Nanobody variants against cystatin-B from Sparus aurata

A tryptophan on a helix is the most distinctive residue of this site on cystatin-B, a cysteine protease inhibitor. Beside the helix lie strands bearing aromatic side chains and loops with accessible backbone. The binder is a 119-residue nanobody, numbered sequentially like the target, without an antibody numbering scheme. All structures here are modeled, so every effect on binding is a prediction, not a measurement.

Target sequence: MAASQLLSDISGRTTKYSEDKSVQTTKPKTMDGMPGGWSETSDADKETQWICDQVKSLVQGKTNKIYQEYRAVKYRSQVVAGFNYLFKVCVGGPSYIHVQVYQALPCHGGHLWLSGVQEDKTHDEPLEPISN

Starting nanobody: QVQLVESGGGLVQAGGSLRLSCAASGSIDGIFQLGWYRQAPGKQRELVAAIYSLGYIYYADSVKGRFTISRDNAKNTVYLQMNSLKPGDTAVYYCNLSRLAILGVEDYWGQGTQVTVSS

A model of the two together, with the target as the first chain:
Amino acid sequence: MAASQLLSDISGRTTKYSEDKSVQTTKPKTMDGMPGGWSETSDADKETQWICDQVKSLVQGKTNKIYQEYRAVKYRSQVVAGFNYLFKVCVGGPSYIHVQVYQALPCHGGHLWLSGVQEDKTHDEPLEPISN
Amino acid sequence: QVQLVESGGGLVQAGGSLRLSCAASGSIDGIFQLGWYRQAPGKQRELVAAIYSLGYIYYADSVKGRFTISRDNAKNTVYLQMNSLKPGDTAVYYCNLSRLAILGVEDYWGQGTQVTVSS
């Protein structure tokens, strides 16, 4: 499912939306007005690692490699008719890959699709959307 | 295993306000989407507002500027503040939780709460 409808711009994600007692309160980002802008780079967490893990087999098929270490360290996200994710994945020592994933909205099953992989990345190399 | 309990529905005159609440309990880790759908008689259920785990919030065009979704993580409760209500907002409102699962998501639904807006 390709994202055919762009939402208006949503400002970069800065904090979790939350009412807990220890959090700075910030206005949540809305999906309206977000025409496909990518978020700032953030540290991966358990939920984003889960998403990255779901495409590991597809990544290995595309790169013809079996990764012993496969750990998302950074990510960016983009609102489309669903979400795009762009991950920096540690695959052993100084070696990184960038992985782009699409996830459909729950009303369409929340299905995941591997959009692209770039190998031979470095730790500090910026996450840039993968064309094509 | 996941239980969602809605409250706050009722009858209100056009221009009025209601606040819906949904308390989630059970095995609620891995939340991807938490929000509200509605279904009017003879119509398909539609997503009204949602909070995603990444912090993004969605509103349907028909409710933008009038409805506000918010979440209390400590109480595992999501709220829908509905202002400037119109007769077209009359529907059963369902709380929804979608959590991450293999091959997509698992959806959970509340029983629904009726909102009726009189003209």

At the start, the binder's CDR1 residue Phe32 rests against target Phe83, Gln103 and Pro106. Its CDR2 lies across the target's strands and the loop containing Lys29 and Met31. Its CDR3 reaches from the helix, at Trp50, to the loop around Gly109. Every replacement is in the binder, and each mutant is compared with the baseline, the best design up to that point.

1. p.Asp29Ser, in CDR1, is disfavored by the calculation. The original aspartate has no consistent partner on the target, yet with serine the model cannot place the nanobody with confidence. The contacts do not explain this result. The aspartate may help shape its own loop, but that is conjecture. The starting design remains the baseline.

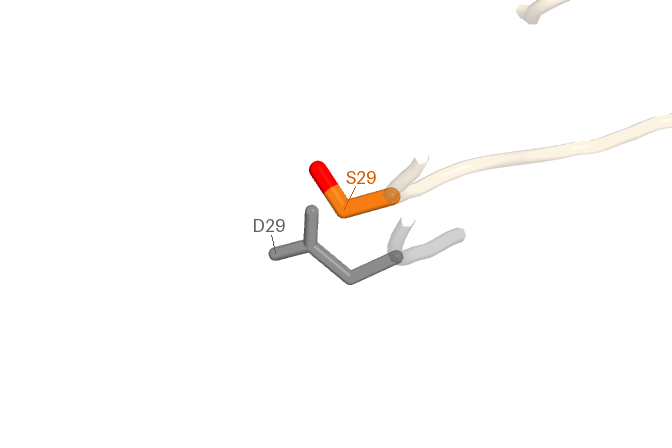
p.Asp29Ser has no target residue near enough to draw; in the close-ups, the old side chain is gray, the new one orange and target residues blue. Throughout, dashed lines are the polar contacts of just the one model drawn; a bond that most other predictions lack is treated as absent in the text.

2. With p.Leu100Phe + p.Gly104Thr, both in CDR3, computed binding goes up sharply. Binder Leu100 lies against target Glu47 and Trp50, whereas the phenylalanine covers Trp50, Ile51 and Gln54 along the helix. A broad ring plausibly suits this patch of aromatic and aliphatic surface. Binder Gly104 only skirts target Gly109, Gly110 and His111, while the threonine forms a hydrogen bond to the Gly109 backbone. The nanobody settles differently, and its Val105 gives up a backbone hydrogen bond to that same glycine. Because the replacements arrive together, neither can take the credit alone. Both are carried into the new baseline.

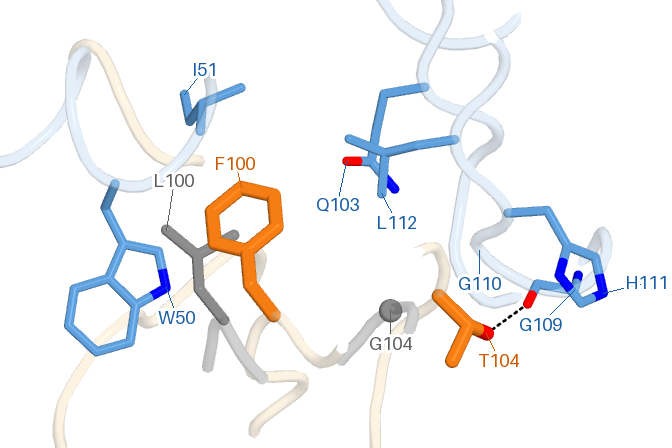
p.Leu100Phe + p.Gly104Thr, shown with target residues including Trp50, Ile51, Gly109 and His111.

3. Predicted affinity is much lower for p.Leu54Glu, in CDR2. In the baseline, this leucine nestles among target Ile51, Tyr75 and Tyr85, where the helix meets the strands. With glutamate, no reliable binding arrangement emerges. The likely reason is that a carboxylate must shed water to enter this largely hydrophobic niche and gains little in return. The leucine stays.

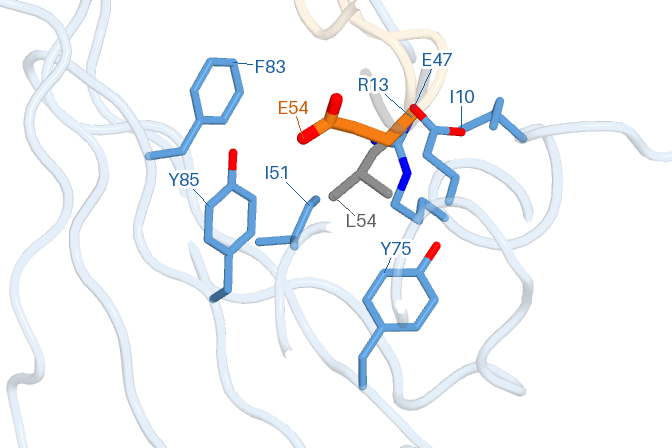
p.Leu54Glu, overlaid on the earlier design's pose, with target Ile51, Tyr75 and Tyr85 among the residues drawn.

4. The CDR2 mutant p.Ser53Gly is expected to be a weaker binder. The serine only grazes target Glu47, Ile51 and Tyr85. Glycine keeps just a marginal approach to Glu47, and the nanobody moves on the target. So little contact is lost that it hardly accounts for the outcome, although glycine could loosen the loop that presents the neighboring binder residues Tyr52 and Leu54. The baseline is unchanged.

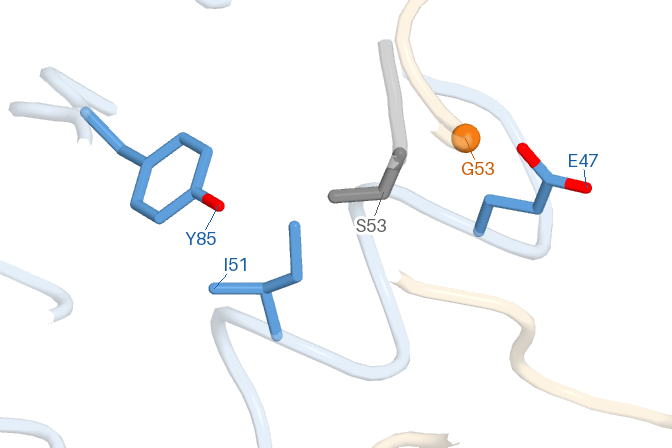
p.Ser53Gly, next to target Glu47, Ile51 and Tyr85.

5. The calculation strongly disfavors p.Tyr56Phe + p.Phe100Asp, which alters CDR2 and CDR3. Binder Tyr56 lies over target Met31, Ser77, Val79 and Phe83 and makes a hydrogen bond to Ser77, which phenylalanine has no hydroxyl to reproduce. At binder position 100, a short, charged side chain replaces the ring that covers target Trp50, Ile51 and Gln54. The mutant has no dependable placement on the target. Either replacement could be costly, and their shares cannot be separated. Neither is kept.

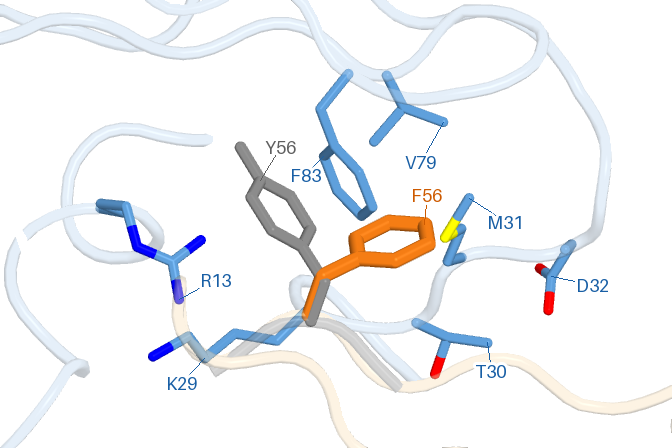
p.Tyr56Phe, overlaid on the earlier design's pose, near target Lys29, Met31, Val79 and Phe83.

6. For p.Phe100Pro alone, computed binding goes down steeply. The ring that spans target Trp50, Ile51 and Gln54 is gone, and the model finds no convincing complex. Proline is nonpolar but has little reach, and it also restricts the backbone and removes an amide hydrogen. The result could therefore reflect lost coverage of the helix, a distorted CDR3, or both. Phe100 remains in the binder.

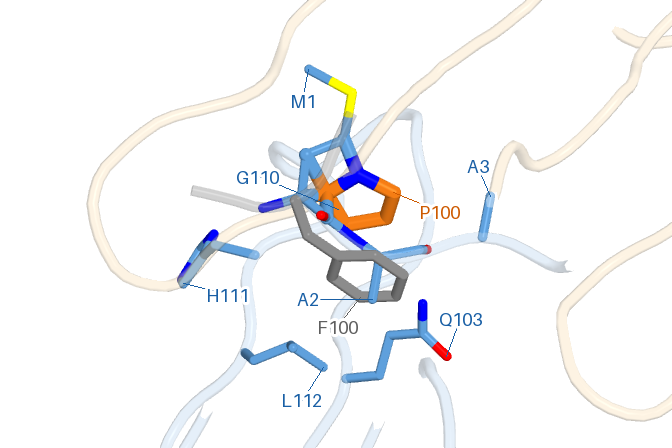
p.Phe100Pro, with target residues including Gln103, Gly110, His111 and Leu112.

7. p.Ser53Arg, in CDR2, has a lower predicted affinity than the baseline. Where serine hardly engages the target, arginine extends along Glu47, Trp50 and Ile51 and donates a hydrogen bond to the Glu47 backbone. The nanobody repositions, bringing its Leu54 against target Thr48 and its Phe100 against target Leu112. These added contacts do not translate into a better result. Partly burying a large charged group, or moving the binder to accommodate it, may cost more than they return. The serine is retained.

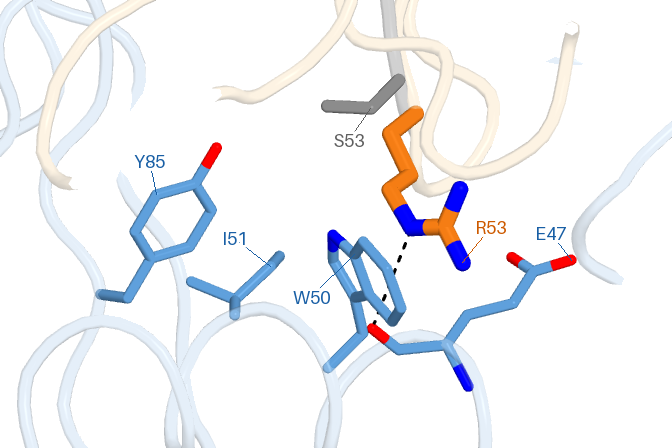
p.Ser53Arg, alongside target Glu47, Trp50, Ile51 and Tyr85.

8. p.Ala101Ile, in CDR3, leaves computed binding essentially unchanged. Alanine and isoleucine alike only brush target Gln54, so the extra hydrocarbon apparently finds no surface to cover. The complex adjusts, and binder Thr104 now touches target His111 and forms a hydrogen bond with it, without a net benefit. The baseline keeps its alanine.

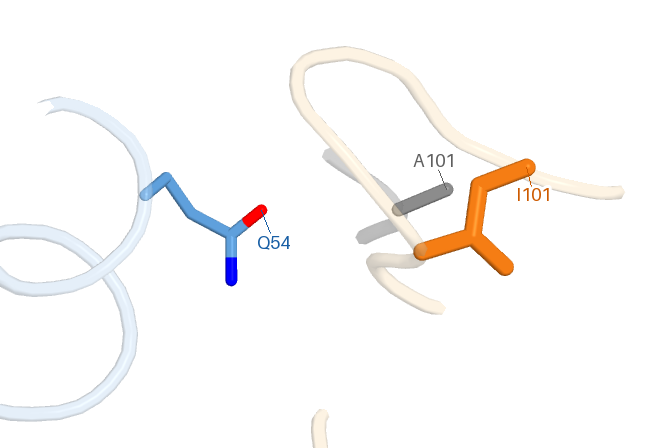
p.Ala101Ile, close to target Gln54.

9. The calculation neither favors nor disfavors p.Ser53Leu. The leucine turns the serine's glancing approach into real contact with target Glu47 and Ile51. Elsewhere, binder Phe100 reaches target Leu112 and binder Thr104 meets target His111. Taken with the glycine and arginine mutants, this suggests that the position accepts a medium-sized, uncharged side chain but gains nothing from filling the space. The replacement is not adopted.

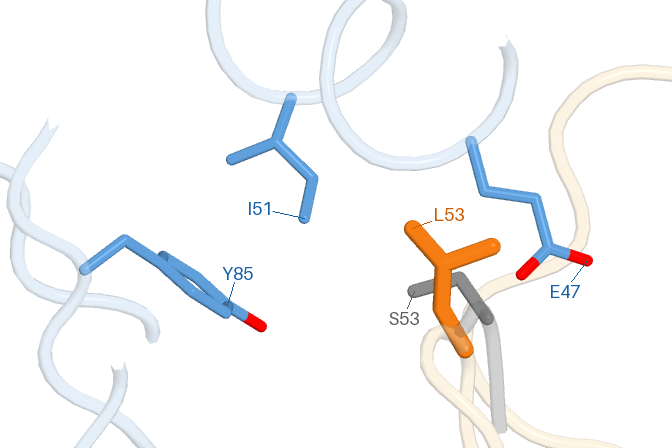
p.Ser53Leu, shown with target Glu47, Ile51 and Tyr85.

10. p.Ile102Gly, in CDR3, is expected to be a much stronger binder. The isoleucine makes only marginal contact with target Gln54. With glycine, the nanobody reseats and the backbone at this position forms a hydrogen bond to that glutamine. Removing a bulky, branched side chain probably lets the loop approach the helix more closely, or adopt a turn that isoleucine resists. This mutant becomes the baseline, carrying Gly102 along with Phe100 and Thr104.

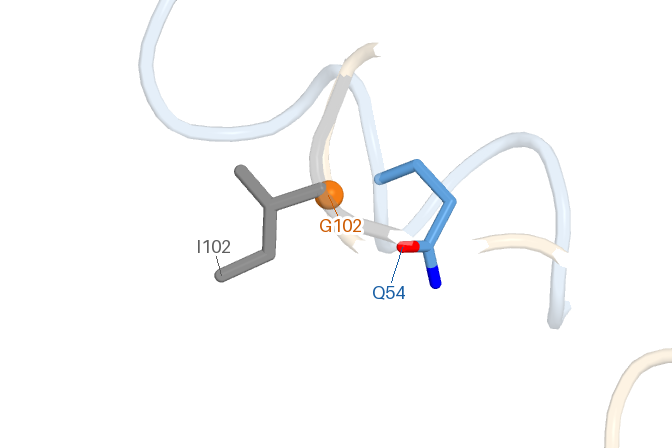
p.Ile102Gly, beside target Gln54.

11. With p.Ser53Asp, in CDR2, predicted affinity is far lower. The serine still sits at the fringe of target Glu47, Ile51 and Tyr85, and the aspartate mutant cannot be positioned reliably. A negative charge here would lie near the Glu47 carboxylate and the nonpolar Ile51, so repulsion and loss of hydration are both plausible penalties. Both charged residues tried at this position fare worse than serine, the acidic one by more. The baseline stands.

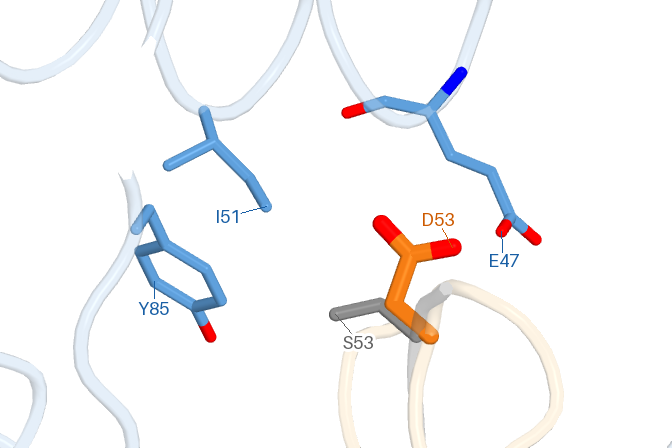
p.Ser53Asp, overlaid on the earlier design's pose, with target Glu47, Ile51 and Tyr85.

12. p.Tyr52Val, in CDR2, is heavily disfavored by the calculation. The tyrosine bridges target Met31, Phe83 and Leu105, while valine reaches only Phe83. As the nanobody moves, its Leu54 picks up target Thr48, but its Ile57 loses a backbone hydrogen bond to target Lys29, and its Ser98 and Val105 come away from target Pro106. The long aromatic side chain thus seems to help seat both CDR2 and CDR3, and it is kept.

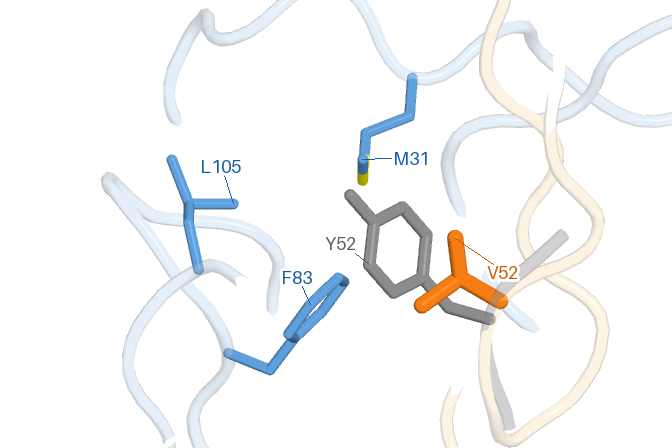
p.Tyr52Val, among target Met31, Phe83 and Leu105.

13. Computed binding goes down with p.Gly30Thr, in CDR1. Glycine scarcely meets target Trp50, whereas threonine presses against it. The nanobody is displaced, and although its Leu54 gains target Thr48, its Asp29 leaves Trp50. Target Gln54 also loses both its contact with binder Phe100 and its hydrogen bond to the Gly102 backbone. The added side chain appears to act as a wedge, disturbing the fit of CDR3 on the helix. Gly30 stays in the baseline.

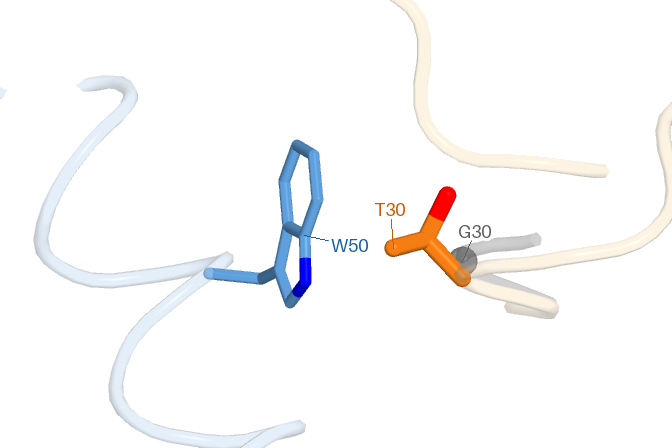
p.Gly30Thr next to target Trp50, with the old binder overlaid on the new pose.

14. The mutant p.Phe32Gln + p.Thr104Ser, altered in CDR1 and CDR3, is expected to be a far weaker binder. Glutamine keeps the phenylalanine's contacts with target Gln103 and Pro106 and adds a hydrogen bond to the Gly110 backbone, but it loses Phe83. Serine lacks the threonine's hydrogen bond to the target Gly109 backbone and merely skims His111. In the rearranged complex, binder Tyr52 meets target Pro106, binder Ser53 hydrogen-bonds to target Tyr85, and binder Leu54 touches target Thr48. Meanwhile, binder Tyr58 and Val105 part from target Met31 and Pro106, respectively. The lost aromatic contact and the lost threonine bond are both plausible causes, and this pair cannot distinguish them. Both replacements are dropped.

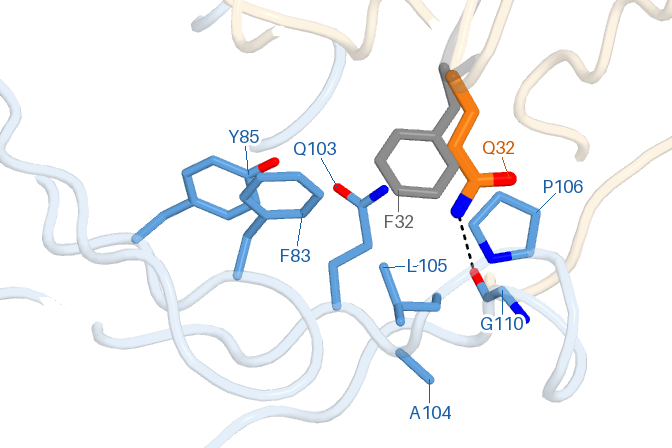
p.Phe32Gln, with target residues including Phe83, Gln103, Pro106 and Gly110.

15. Predicted affinity is lower for p.Phe100Val, in CDR3. In the current baseline, the phenylalanine reaches target Trp50, Ile51, Gln54, Gln103 and Leu112. Valine retains Trp50 and Gln54 and gains a hydrogen bond from its backbone to Trp50, but no longer reaches the others. The nanobody also tilts out of its earlier fit, and its Leu54 loses target Ile51 as well as backbone hydrogen bonds to target Lys29 and Glu47. Along with the proline result, this suggests that the position needs size and reach as well as hydrophobicity. The phenylalanine is retained.

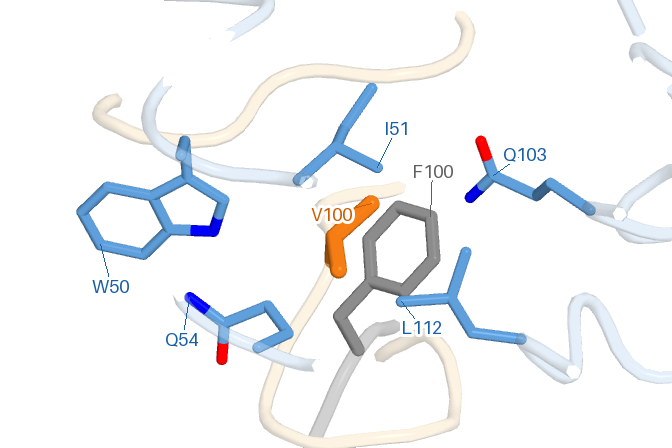
p.Phe100Val, surrounded by target Trp50, Ile51, Gln54, Gln103 and Leu112.

16. p.Gly30Leu + p.Leu103Met, in CDR1 and CDR3, is disfavored by the calculation. Like threonine before it, leucine at binder position 30 bears on target Trp50, which glycine hardly touches. Binder Leu103 rests on target Val55 and Leu58, with backbone hydrogen bonds to His111 and Leu112. Methionine keeps Val55 and the Leu112 bond and adds contact with Gln54 and Leu112, but gives up Leu58 and the His111 bond. The binder moves, its Asp29 again leaves Trp50, and its Leu54 loses target Ile51 and the hydrogen bond to Glu47. Crowding at position 30 would fit the threonine result, though the methionine may also contribute. Neither is carried forward.

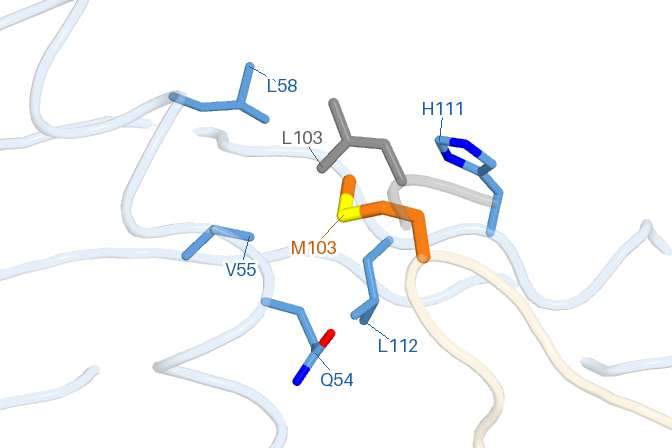
p.Leu103Met, near target Gln54, Val55, Leu58, His111 and Leu112.

17. With p.Tyr52Phe, in CDR2, computed binding goes down. The ring still meets target Phe83 and Leu105 but loses Met31, and a change in seating separates binder Val105 from target Pro106. No hydrogen bond is seen for the tyrosine hydroxyl, so its value may lie in extra reach. The penalty is smaller than with valine, consistent with the ring doing much of the work and the hydroxyl completing the fit. The tyrosine stays.

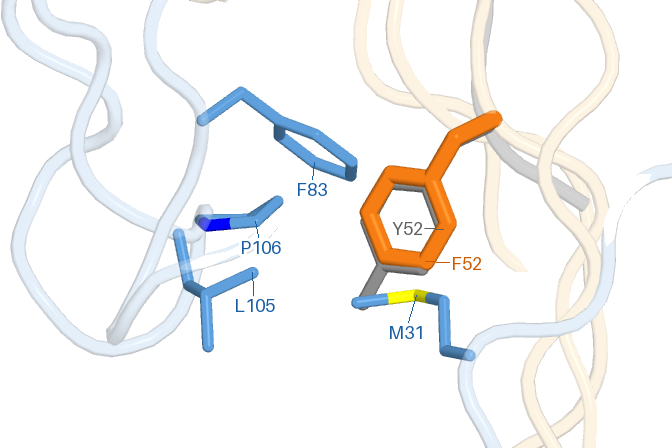
p.Tyr52Phe, with target Met31, Phe83, Leu105 and Pro106.

The best design overall is the baseline set by mutant 10, which carries p.Leu100Phe + p.Ile102Gly + p.Gly104Thr. It is expected to be a much stronger binder than the starting nanobody, and its interface is modeled with confidence.

Final nanobody: QVQLVESGGGLVQAGGSLRLSCAASGSIDGIFQLGWYRQAPGKQRELVAAIYSLGYIYYADSVKGRFTISRDNAKNTVYLQMNSLKPGDTAVYYCNLSRFAGLTVEDYWGQGTQVTVSS

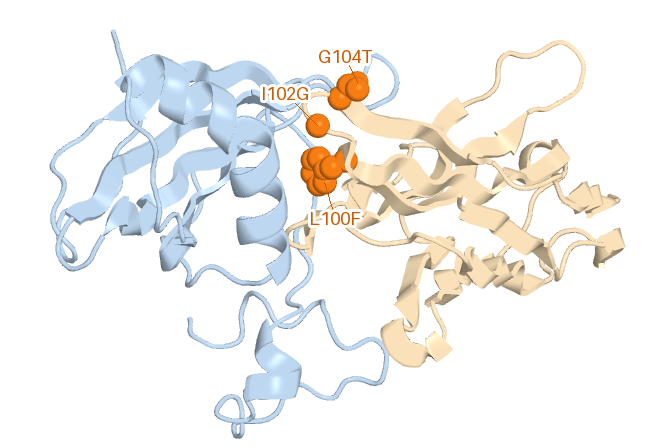
The whole final complex, with the target in pale blue, the binder in pale orange and the side chains that differ from the start as orange spheres.

On the target's helix, the predictions favor a large aromatic residue at binder position 100, covering Trp50, Ile51 and Gln54, together with a glycine at 102 that lets the backbone bond to Gln54. Binder Leu103 covers target Val55 and Leu58, and binder Thr104 bonds to the target Gly109 backbone, although replacements at these two positions are only tested in pairs.

Across the strands, the predictions favor tyrosine at binder position 52, spanning target Met31, Phe83 and Leu105, and a nonpolar leucine at 54, among target Ile51, Tyr75 and Tyr85. Binder Phe32 and Tyr56 add aromatic contact with target Phe83, though neither is tested alone. Backbone hydrogen bonds from CDR2 to target Lys29 and Met31, and a salt bridge from framework Lys64 to target Asp32, complete the modeled interface.

The calculations argue against charge at binder position 53, acid at 54, smaller side chains at 52 or 100, and added bulk at 30 beside target Trp50. They also prefer Asp29 to serine and Ser53 to glycine, for reasons the contacts leave unclear. Extra hydrocarbon at 53 or 101 brings no predicted gain. What the predictions favor is aromatic and aliphatic coverage of the target's nonpolar patches, with enough room for the binder's backbone to come close and form hydrogen bonds.